How do you grip a surface where lysines sit beside acids, and a small hydrophobic patch borders a glycine-rich loop? Every polar group a binder covers gives up water and needs something in return. That is the problem at this site on a beta-hydroxyacyl-ACP dehydratase from unclassified Nitrospirota. The structures and outcomes that follow are all computed predictions, untested by experiment.

Here is the target: MAGPAREGAALRARFQFPPEFIGFQGHFPQKKILPGVCQIQLVLSMLEKETLKQIALKEVVLAKYFSPVFPDEEIVCVIGDIGNGAGEHVLKAAISKGAAKVAELKLKVVLAGGKKA

Here is our starting antibody Fv: VH: EVQLQESGPSLVKPSQTLSLTCSVTGDSVTSFTWSWIRKFPGNKLEYMGYIFSSGSTYYHPSLKSRISITRDTSKNQYYLQLNSVTTEDTATYYCASGGGKVWGAGTTVTVSS VL: DIVLTQSPATLSVTPGDSVSLSCRASQSIDDDLHWYQQKSHESPRLLIKYANVLMSGIPSRFSGSGSGTDFTLSINSVETEDFGMYFCQQSEDDPETFGGGTKLEIK

In silico complex, binder last:
């Protein structure tokens, strides 16, 4: 998957999860679906890669899931303007699969000092 | 904690160039996005533009022909240059973090003969 | 450009009153609407992001609602420190724009 890229103030990246991805274990035995918690973690990982800062999730203000994500499906995650500096930030992220909505997330995060290797 | 401070002249003559500096402490000027916003007499606020972590910029279309936003990573500062000013550029100028969480105190610039 | 129209222009109230401030967008901006407070001789202060997410350190008497084109900032039981200017700002489309503001003043 490609790393995040800036489009104006927004940050955009593509993701694809193979059937072996550990996040599918037990979710669900008859039909593998990417868990919502994995979708939140993907947003945090994009942010860590772009900012080179450690990110702590403080609150999930909103998580709406519209469509399941199956193995090998490509999804696009877009994070809107995240602001600057250390401390608490509110961000909005949208995940899509082609034209279909997958998720909408509003998160409170804390950007810590220190560089992520 | 992040702090921002504007500096520059308070009076500029028409047709001259307005140059302002924003000094950033508590974070790197190359981290996320930093912006310039101005407040006109009468309380109208306008985003003038921003500089992204990559160094690329976005400028308000009405200002694009005469605005420049740059930075100096060694001084941890970013800059506004606005060419060919008129009295309509009289405003309080703010530097701010992207997303609007942290603002400088603002500096009032009057454009007058 | 997306135009944000704030109403009323001025709102005169007594401390303890509950008030609502309106912001209307010229086209849908989903929930990409943010609220700022600016008191005399101060910089703007971010109150609410994305229509209804209260920023840390902002009193719980502030709340926001709306999506699409119609948005509201509500203050339950106005305190004396709440008087000042209030601006909405959209981040849906570039250039990002502000509303003209509502002045909240003591009656």
């Amino acid at each position: 998957m490609a790393g995040p890229a800036r489009e104006g103030a927004a940050l955009r990246a593509r993701f694809q999860f193979p059937p072996e991805f550990i996040g599918f274990q037990g979710h669900f035995p008859q039909k593998k679906i990417l868990p919502g918690v994995c979708q939140i973690q993907l947003v945090l990982s994009m942010l860590e890669k772009e900012t080179l800062k450690q990110i702590a999730l403080k609150e999930v203000v909103l998580a709406k899931y519209f469509s399941p994500v199956f193995p090998d499906e490509e999804i696009v995650c877009v994070i809107g303007d995240i602001g600057n500096g250390a401390g608490e930030h509110v961000l909005k992220a949208a995940i899509s699969k082609g034209a279909a909505k997958v998720a909408e997330l509003k998160l409170k995060v804390v950007l810590a000092g220190g560089k992520k290797a | 904690e992040v702090q921002l401070q504007e500096s520059g002249p308070s009076l500029v003559k028409p047709s001259q160039t307005l140059s302002l500096t924003c000094s950033v402490t508590g974070d790197s000027v190359t981290s996320f996005t930093w912006s310039w916003i101005r407040k006109f007499p009468g309380n109208k606020l306008e985003y003038m533009g921003y500089i992204f972590s990559s160094g690329s910029t976005y400028y308000h279309p009405s200002l694009k022909s005469r605005i420049s936003i740059t930075r100096d990573t060694s001084k941890n500062q970013y800059y506004l240059q606005l060419n060919s000013v008129t009295t309509e550029d009289t405003a309080t100028y703010y530097c701010a973090s992207g997303g609007g969480k942290v603002w400088g105190a603002g500096t009032t610039v009057t454009v007058s003969s | 450009d997306i135009v944000l129209t704030q109403s009323p222009a001025t709102l005169s109230v007594t401390p303890g009153d509950s008030v609502s401030l309106s912001c209307r967008a010229s086209q849908s901006i989903d929930d990409d609407l943010h609220w700022y407070q600016q008191k005399s001789h101060e910089s703007p202060r971010l109150l609410i992001k994305y229509a209804n997410v209260l920023m840390s350190g902002i009193p719980s008497r502030f709340s926001g609602s709306g999506s699409g084109t119609d948005f509201t900032l509500s203050i339950n039981s106005v305190e004396t420190e709440d008087f000042g200017m209030y601006f909405c700002q959209q981040s849906e489309d570039d250039p990002e724009t502000f509303g003209g503001g509502t002045k909240l003043e003591i009656k």

Numbering is sequential along each chain, and binder residues are marked VH or VL.

## Round 1

We begin with VH serine 53 to alanine, VH lysine 101 to glycine and VL tyrosine 50 to leucine. On the target, the serine hydrogen-bonds to Glu50 and the lysine to Glu88's backbone, while the tyrosine lies against Val90, Leu91, Lys92 and Lys106.

Benchmarked against the start, the variant ranks about equally for predicted binding, so we keep the start. Both VH hydrogen bonds go, and leucine retains only the target lysines. A new salt bridge from VL Lys49 to target Asp81 may compensate.

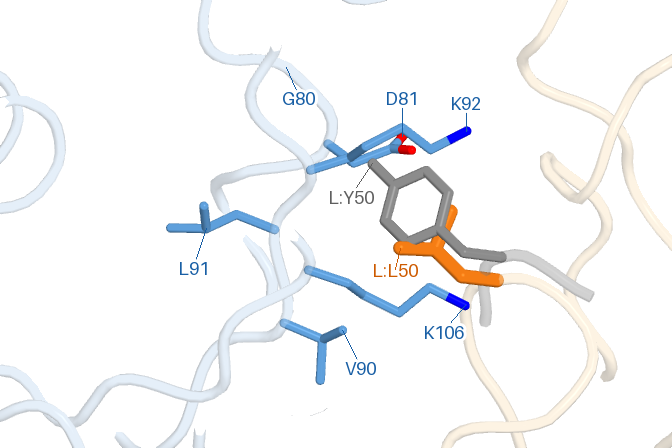
VL tyrosine 50 to leucine near target Val90, Lys92 and Lys106, with the old side chain gray, the new orange and the target blue. In every panel, a dashed line is a polar contact in that particular model; the discussion ignores those that don't recur across predictions.

## Round 2

Next come VH serine 31 to threonine, VL aspartate 31 to alanine and VL aspartate 32 to glutamate. The serine grazes target Lys53 and Asn84. Both aspartates pair with target Lys92, and the first also with Lys106.

The result is a large loss of predicted affinity, with no reliable bound structure. Disturbing the acidic cluster may be responsible, but no substitution is isolated.

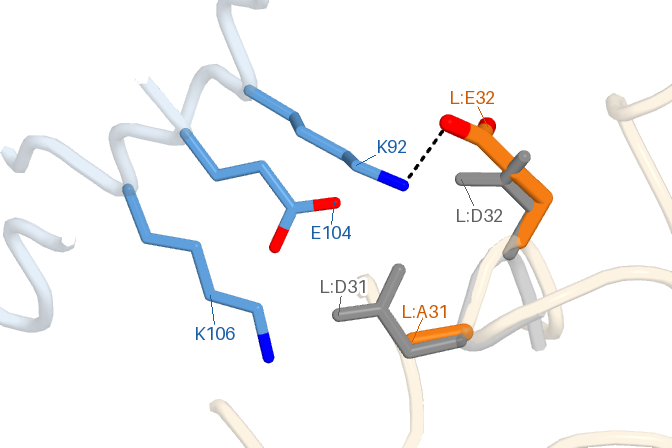
VL aspartate 31 to alanine and aspartate 32 to glutamate, near target Lys92, Glu104 and Lys106.

## Round 3

Now we try VH threonine 33 to proline and VL tyrosine 50 to arginine. The threonine's backbone bonds to target Asn84, and the tyrosine covers target Val90 through Lys92.

Under these substitutions, the interface is expected to become far weaker, and the antibody cannot be placed with confidence. Proline lacks a backbone hydrogen to donate, and arginine brings positive charge toward lysines; either could hurt.

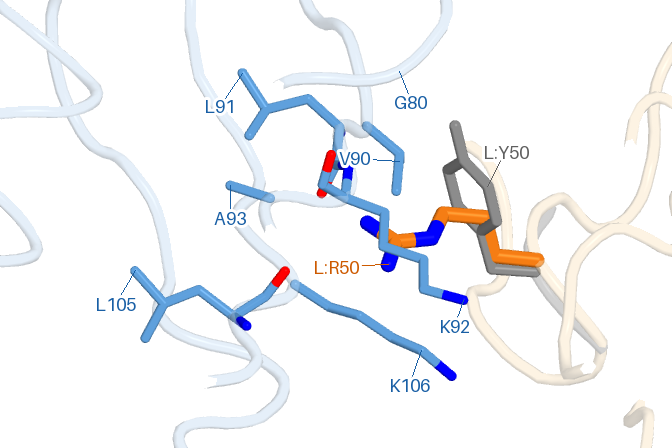
VL tyrosine 50 to arginine, overlaid on the earlier pose near target Val90, Lys92 and Lys106.

## Round 4

We combine VH phenylalanine 32 to isoleucine, VH lysine 101 to asparagine and VL tyrosine 50 to proline. The phenylalanine rests on target Thr51 and Ile82 through Asn84; the others contact target Glu88 and the Val90 patch, respectively.

We flag this one as probably far looser than the start. Without a dependable pose, lost aromatic packing and a proline-distorted loop are only guesses.

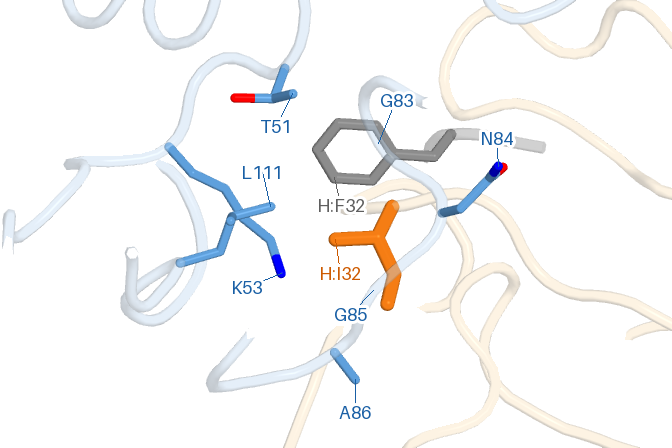
VH phenylalanine 32 to isoleucine, near target Thr51, Gly83 and Asn84.

## Round 5

Consider VL glutamate 96 to tryptophan. This CDR-L3 acid sits close to another acid, target Asp81.

With tryptophan engineered in, the target is predicted to find the antibody a tighter partner, and this becomes the best design so far. The ring settles against target Ala9. Relief of charge repulsion and added packing probably both contribute.

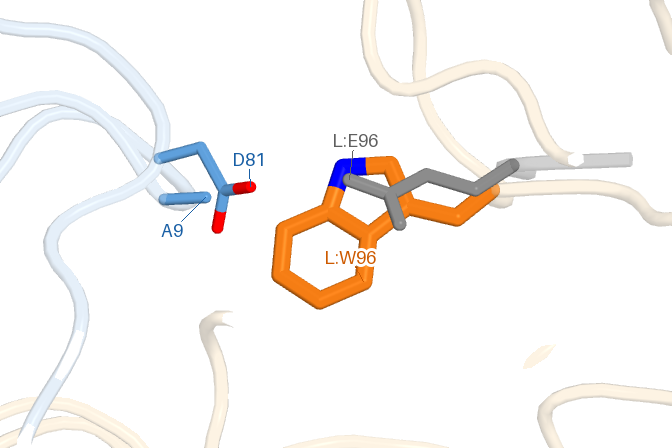
VL glutamate 96 to tryptophan, near target Ala9 and Asp81.

## Round 6

In CDR-L1, we take VL aspartate 30 to leucine and VL aspartate 31 to isoleucine. Both form salt bridges to target Lys92, and the second also to Lys106.

Against the best design so far, the variant ranks far lower for predicted binding and has no trustworthy pose. Two greasy side chains likely leave those lysines short of polar partners.

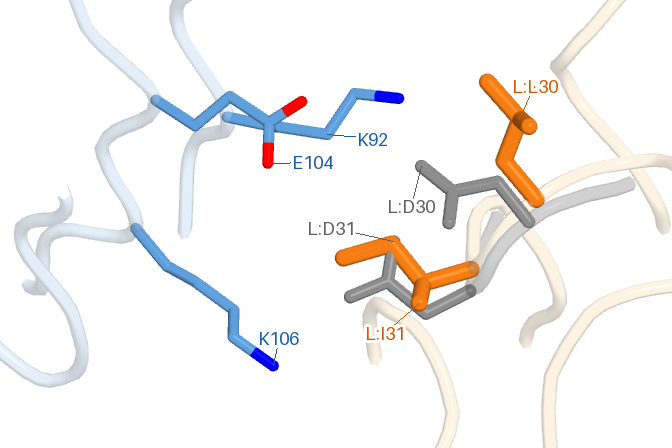
VL aspartate 30 to leucine and aspartate 31 to isoleucine, near target Lys92 and Lys106.

## Round 7

Next is VH phenylalanine 52 to tyrosine, in CDR-H2, where the ring leans on target Gly8 and Ala9.

Predicted affinity comes out about level, so phenylalanine stays. Tyrosine touches the same residues, and its hydroxyl apparently adds little here.

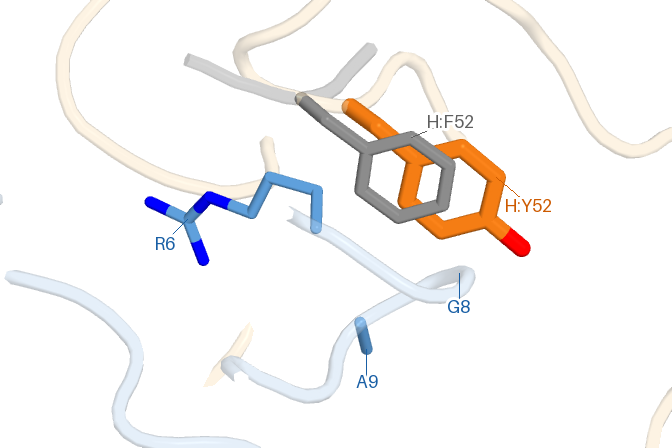
VH phenylalanine 52 to tyrosine, near target Arg6, Gly8 and Ala9.

## Round 8

In CDR-L2, we change VL asparagine 52 to glutamate. The asparagine only brushes target Lys106.

Under this substitution, the modelled interface becomes neither stronger nor weaker, and we leave it aside. A salt bridge to that lysine does form, but the cost of shedding water may cancel its benefit.

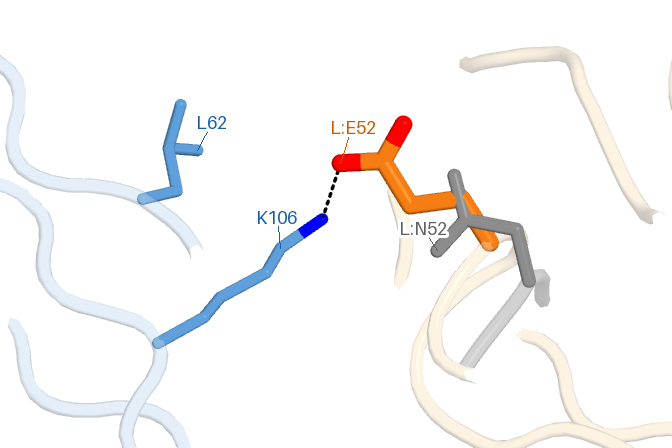
VL asparagine 52 to glutamate, near target Leu62 and Lys106.

## Round 9

Now take VH serine 31 to alanine and VL leucine 54 to alanine. The serine's backbone currently bonds to target Asn84, and the leucine skims target Lys108.

In predicted binding, this is probably indistinguishable from the best design so far, and neither substitution is kept. The backbone bond disappears while the glancing contact remains, suggesting that neither original side chain contributes much.

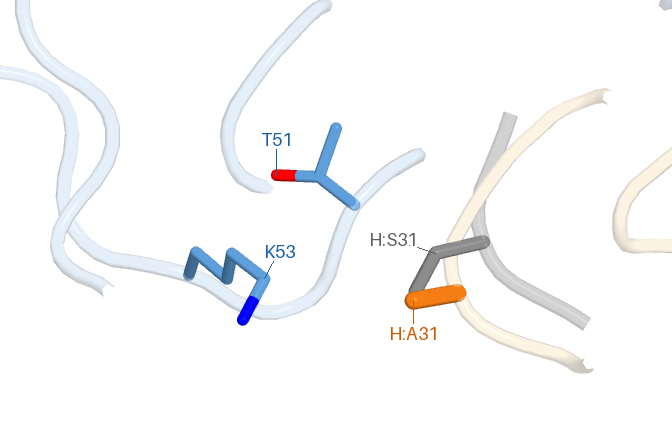
VH serine 31 to alanine, near target Thr51 and Lys53.

## Round 10

We pair VH aspartate 27 to isoleucine with VH serine 53 to arginine. The aspartate bonds to target Lys53 and Gly85's backbone, the serine to target Glu50.

If these go in, the target is expected to find a far looser partner. No convincing pose emerges. Lost polar contacts or arginine's bulk could be the cause.

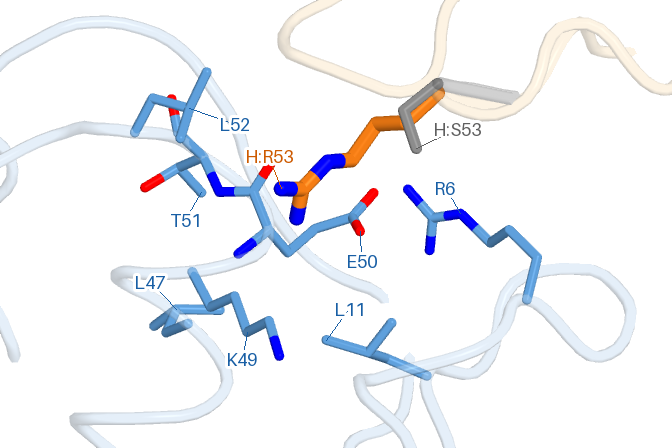
VH serine 53 to arginine, overlaid on the earlier pose near target Arg6, Glu50 and Thr51.

## Round 11

Here we have VH glycine 98 to asparagine and VL tyrosine 50 to tryptophan. The glycine, in CDR-H3, just reaches target Asp81; the tyrosine covers its usual patch and bonds through its backbone to target Lys106.

Benchmarked against the best design so far, the variant ranks lower for predicted binding. Tryptophan trades that bond for one to target Val90's backbone, and asparagine makes only faint contacts. VH Phe52 loses target Ala9 and VL Lys49 loses target Val90, so the added bulk may shift the fit.

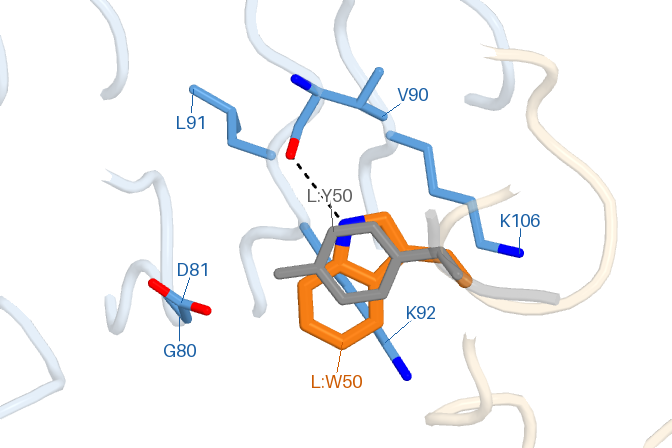
VL tyrosine 50 to tryptophan, near target Val90, Leu91, Lys92 and Lys106.

## Round 12

Next are VH serine 53 to asparagine, at the hydrogen bond to target Glu50, and VL tyrosine 50 to valine, on the target's Val90 patch.

Predicted affinity falls sharply. Asparagine still bonds to target Glu50, while valine loses target Val90 and Leu91. But leucine loses those too in round 1, with no net penalty, so the contacts alone don't explain this.

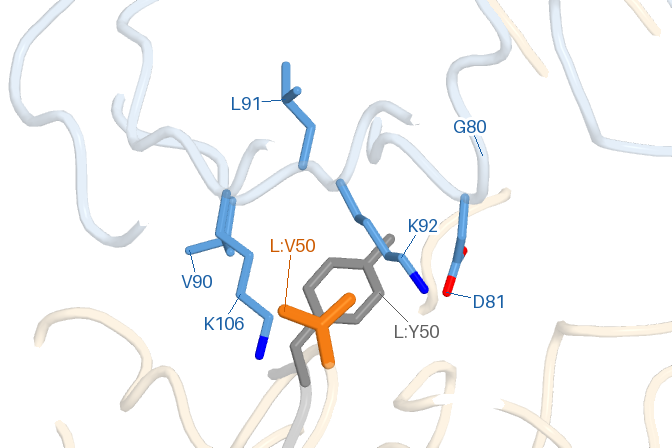
VL tyrosine 50 to valine, near target Val90, Leu91, Lys92 and Lys106.

## Round 13

We try VH serine 31 to valine and VL lysine 49 to arginine. The serine has its backbone bond to target Asn84, and the lysine, a framework residue, rests on target Val90.

Under this pair, the modelled interface becomes stronger, and both carry forward. The old contacts persist, while valine adds packing against target Thr51 and arginine bonds to target Asp81's backbone. Either addition could explain the gain.

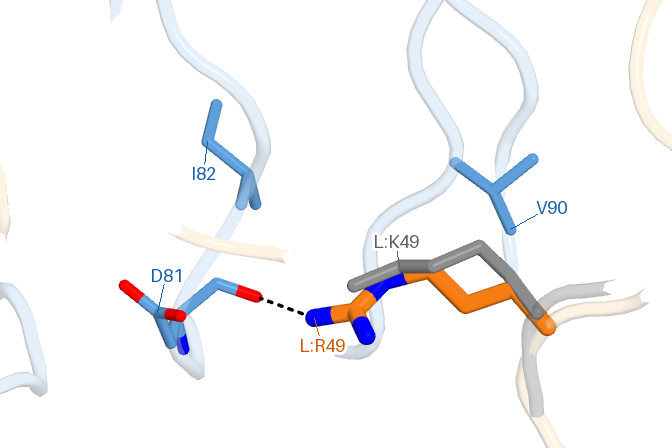
VL lysine 49 to arginine, near target Asp81, Ile82 and Val90.

## Round 14

Now we combine VH phenylalanine 52 to tyrosine, VH glycine 100 to phenylalanine and VL asparagine 52 to glutamate. The old ring touches target Gly8 and Ala9, the glycine has no stable contact, and the asparagine now hydrogen-bonds to target Lys106.

The prediction flags this as probably tighter than the best design so far, and all three stay. Tyrosine lies against target Arg6, glutamate pairs with target Lys106, and the new phenylalanine grazes target Asp81. The two position 52 substitutions are neutral individually, which hints at VH Phe100, but the background has changed and its slight contact explains little.

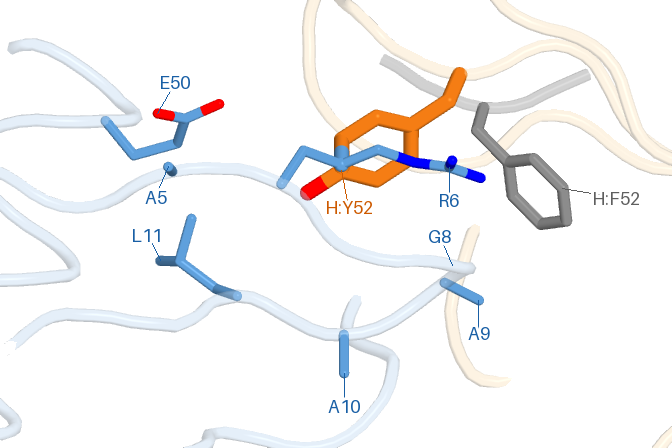
VH phenylalanine 52 to tyrosine, near target Arg6, Gly8, Ala9 and Glu50.

## Round 15

We change VL aspartate 31 to serine. The aspartate bridges target Lys92 and Lys106 but also sits near target Glu104.

With serine engineered in, the target is predicted to find an essentially unchanged partner, so aspartate stays. Serine hydrogen-bonds to target Lys106, and reduced repulsion may offset the lost salt bridges.

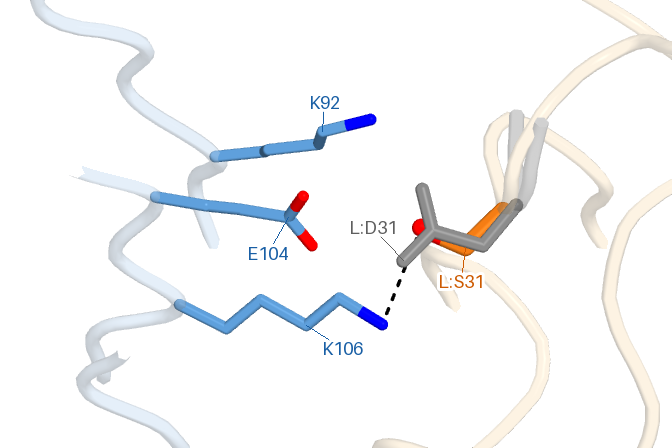
VL aspartate 31 to serine, near target Lys92, Glu104 and Lys106.

## What the target wants

The best design overall comes from round 14 and ranks far above the start for predicted binding. It carries VH Val31, Tyr52 and Phe100, with VL Arg49, Glu52 and Trp96.

Here is its sequence: VH: EVQLQESGPSLVKPSQTLSLTCSVTGDSVTVFTWSWIRKFPGNKLEYMGYIYSSGSTYYHPSLKSRISITRDTSKNQYYLQLNSVTTEDTATYYCASGGFKVWGAGTTVTVSS VL: DIVLTQSPATLSVTPGDSVSLSCRASQSIDDDLHWYQQKSHESPRLLIRYAEVLMSGIPSRFSGSGSGTDFTLSINSVETEDFGMYFCQQSEDDPWTFGGGTKLEIK

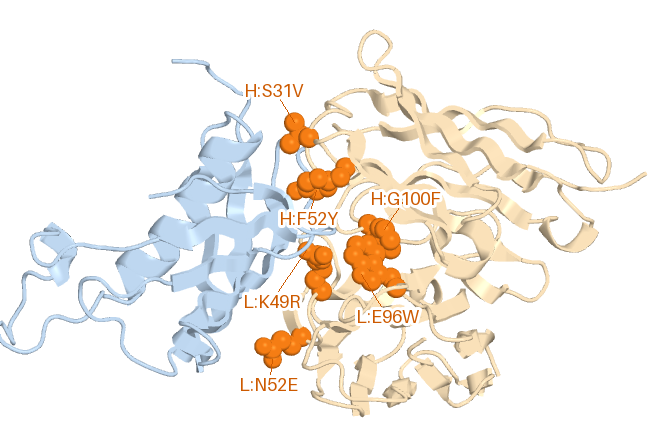
The final complex, with the target pale blue, the binder pale orange and side chains that differ from the start as orange spheres.

The predictions favor an acidic, polar face toward target Lys92 and Lys106, supplied by VL positions 30, 31, 32 and 52, with serine tolerated at 31. Near target Asp81 and Ala9, they prefer tryptophan to glutamate at VL 96, the only gain traced to a single substitution.

Aromatic rings provide much of the modelled packing: VH Phe32 against target Thr51 and Ile82 through Asn84, and VL Tyr50 against target Leu91 and the two lysines, although leucine passes there in one combination. VH Asp27 and Ser53 offer small hydrogen-bonding groups to the target's glycine-rich loop and Glu50. VH Val31 and VL Arg49 are favored as a pair, and VH Tyr52, VH Phe100 and VL Glu52 as a trio.

The warnings all come from combined substitutions, so hold them loosely. The predictions disfavor hydrophobic replacements for the CDR-L1 acids or VH Asp27, prolines in the contact loops, larger residues at VH 53 or 98, and most replacements tried for VL Tyr50.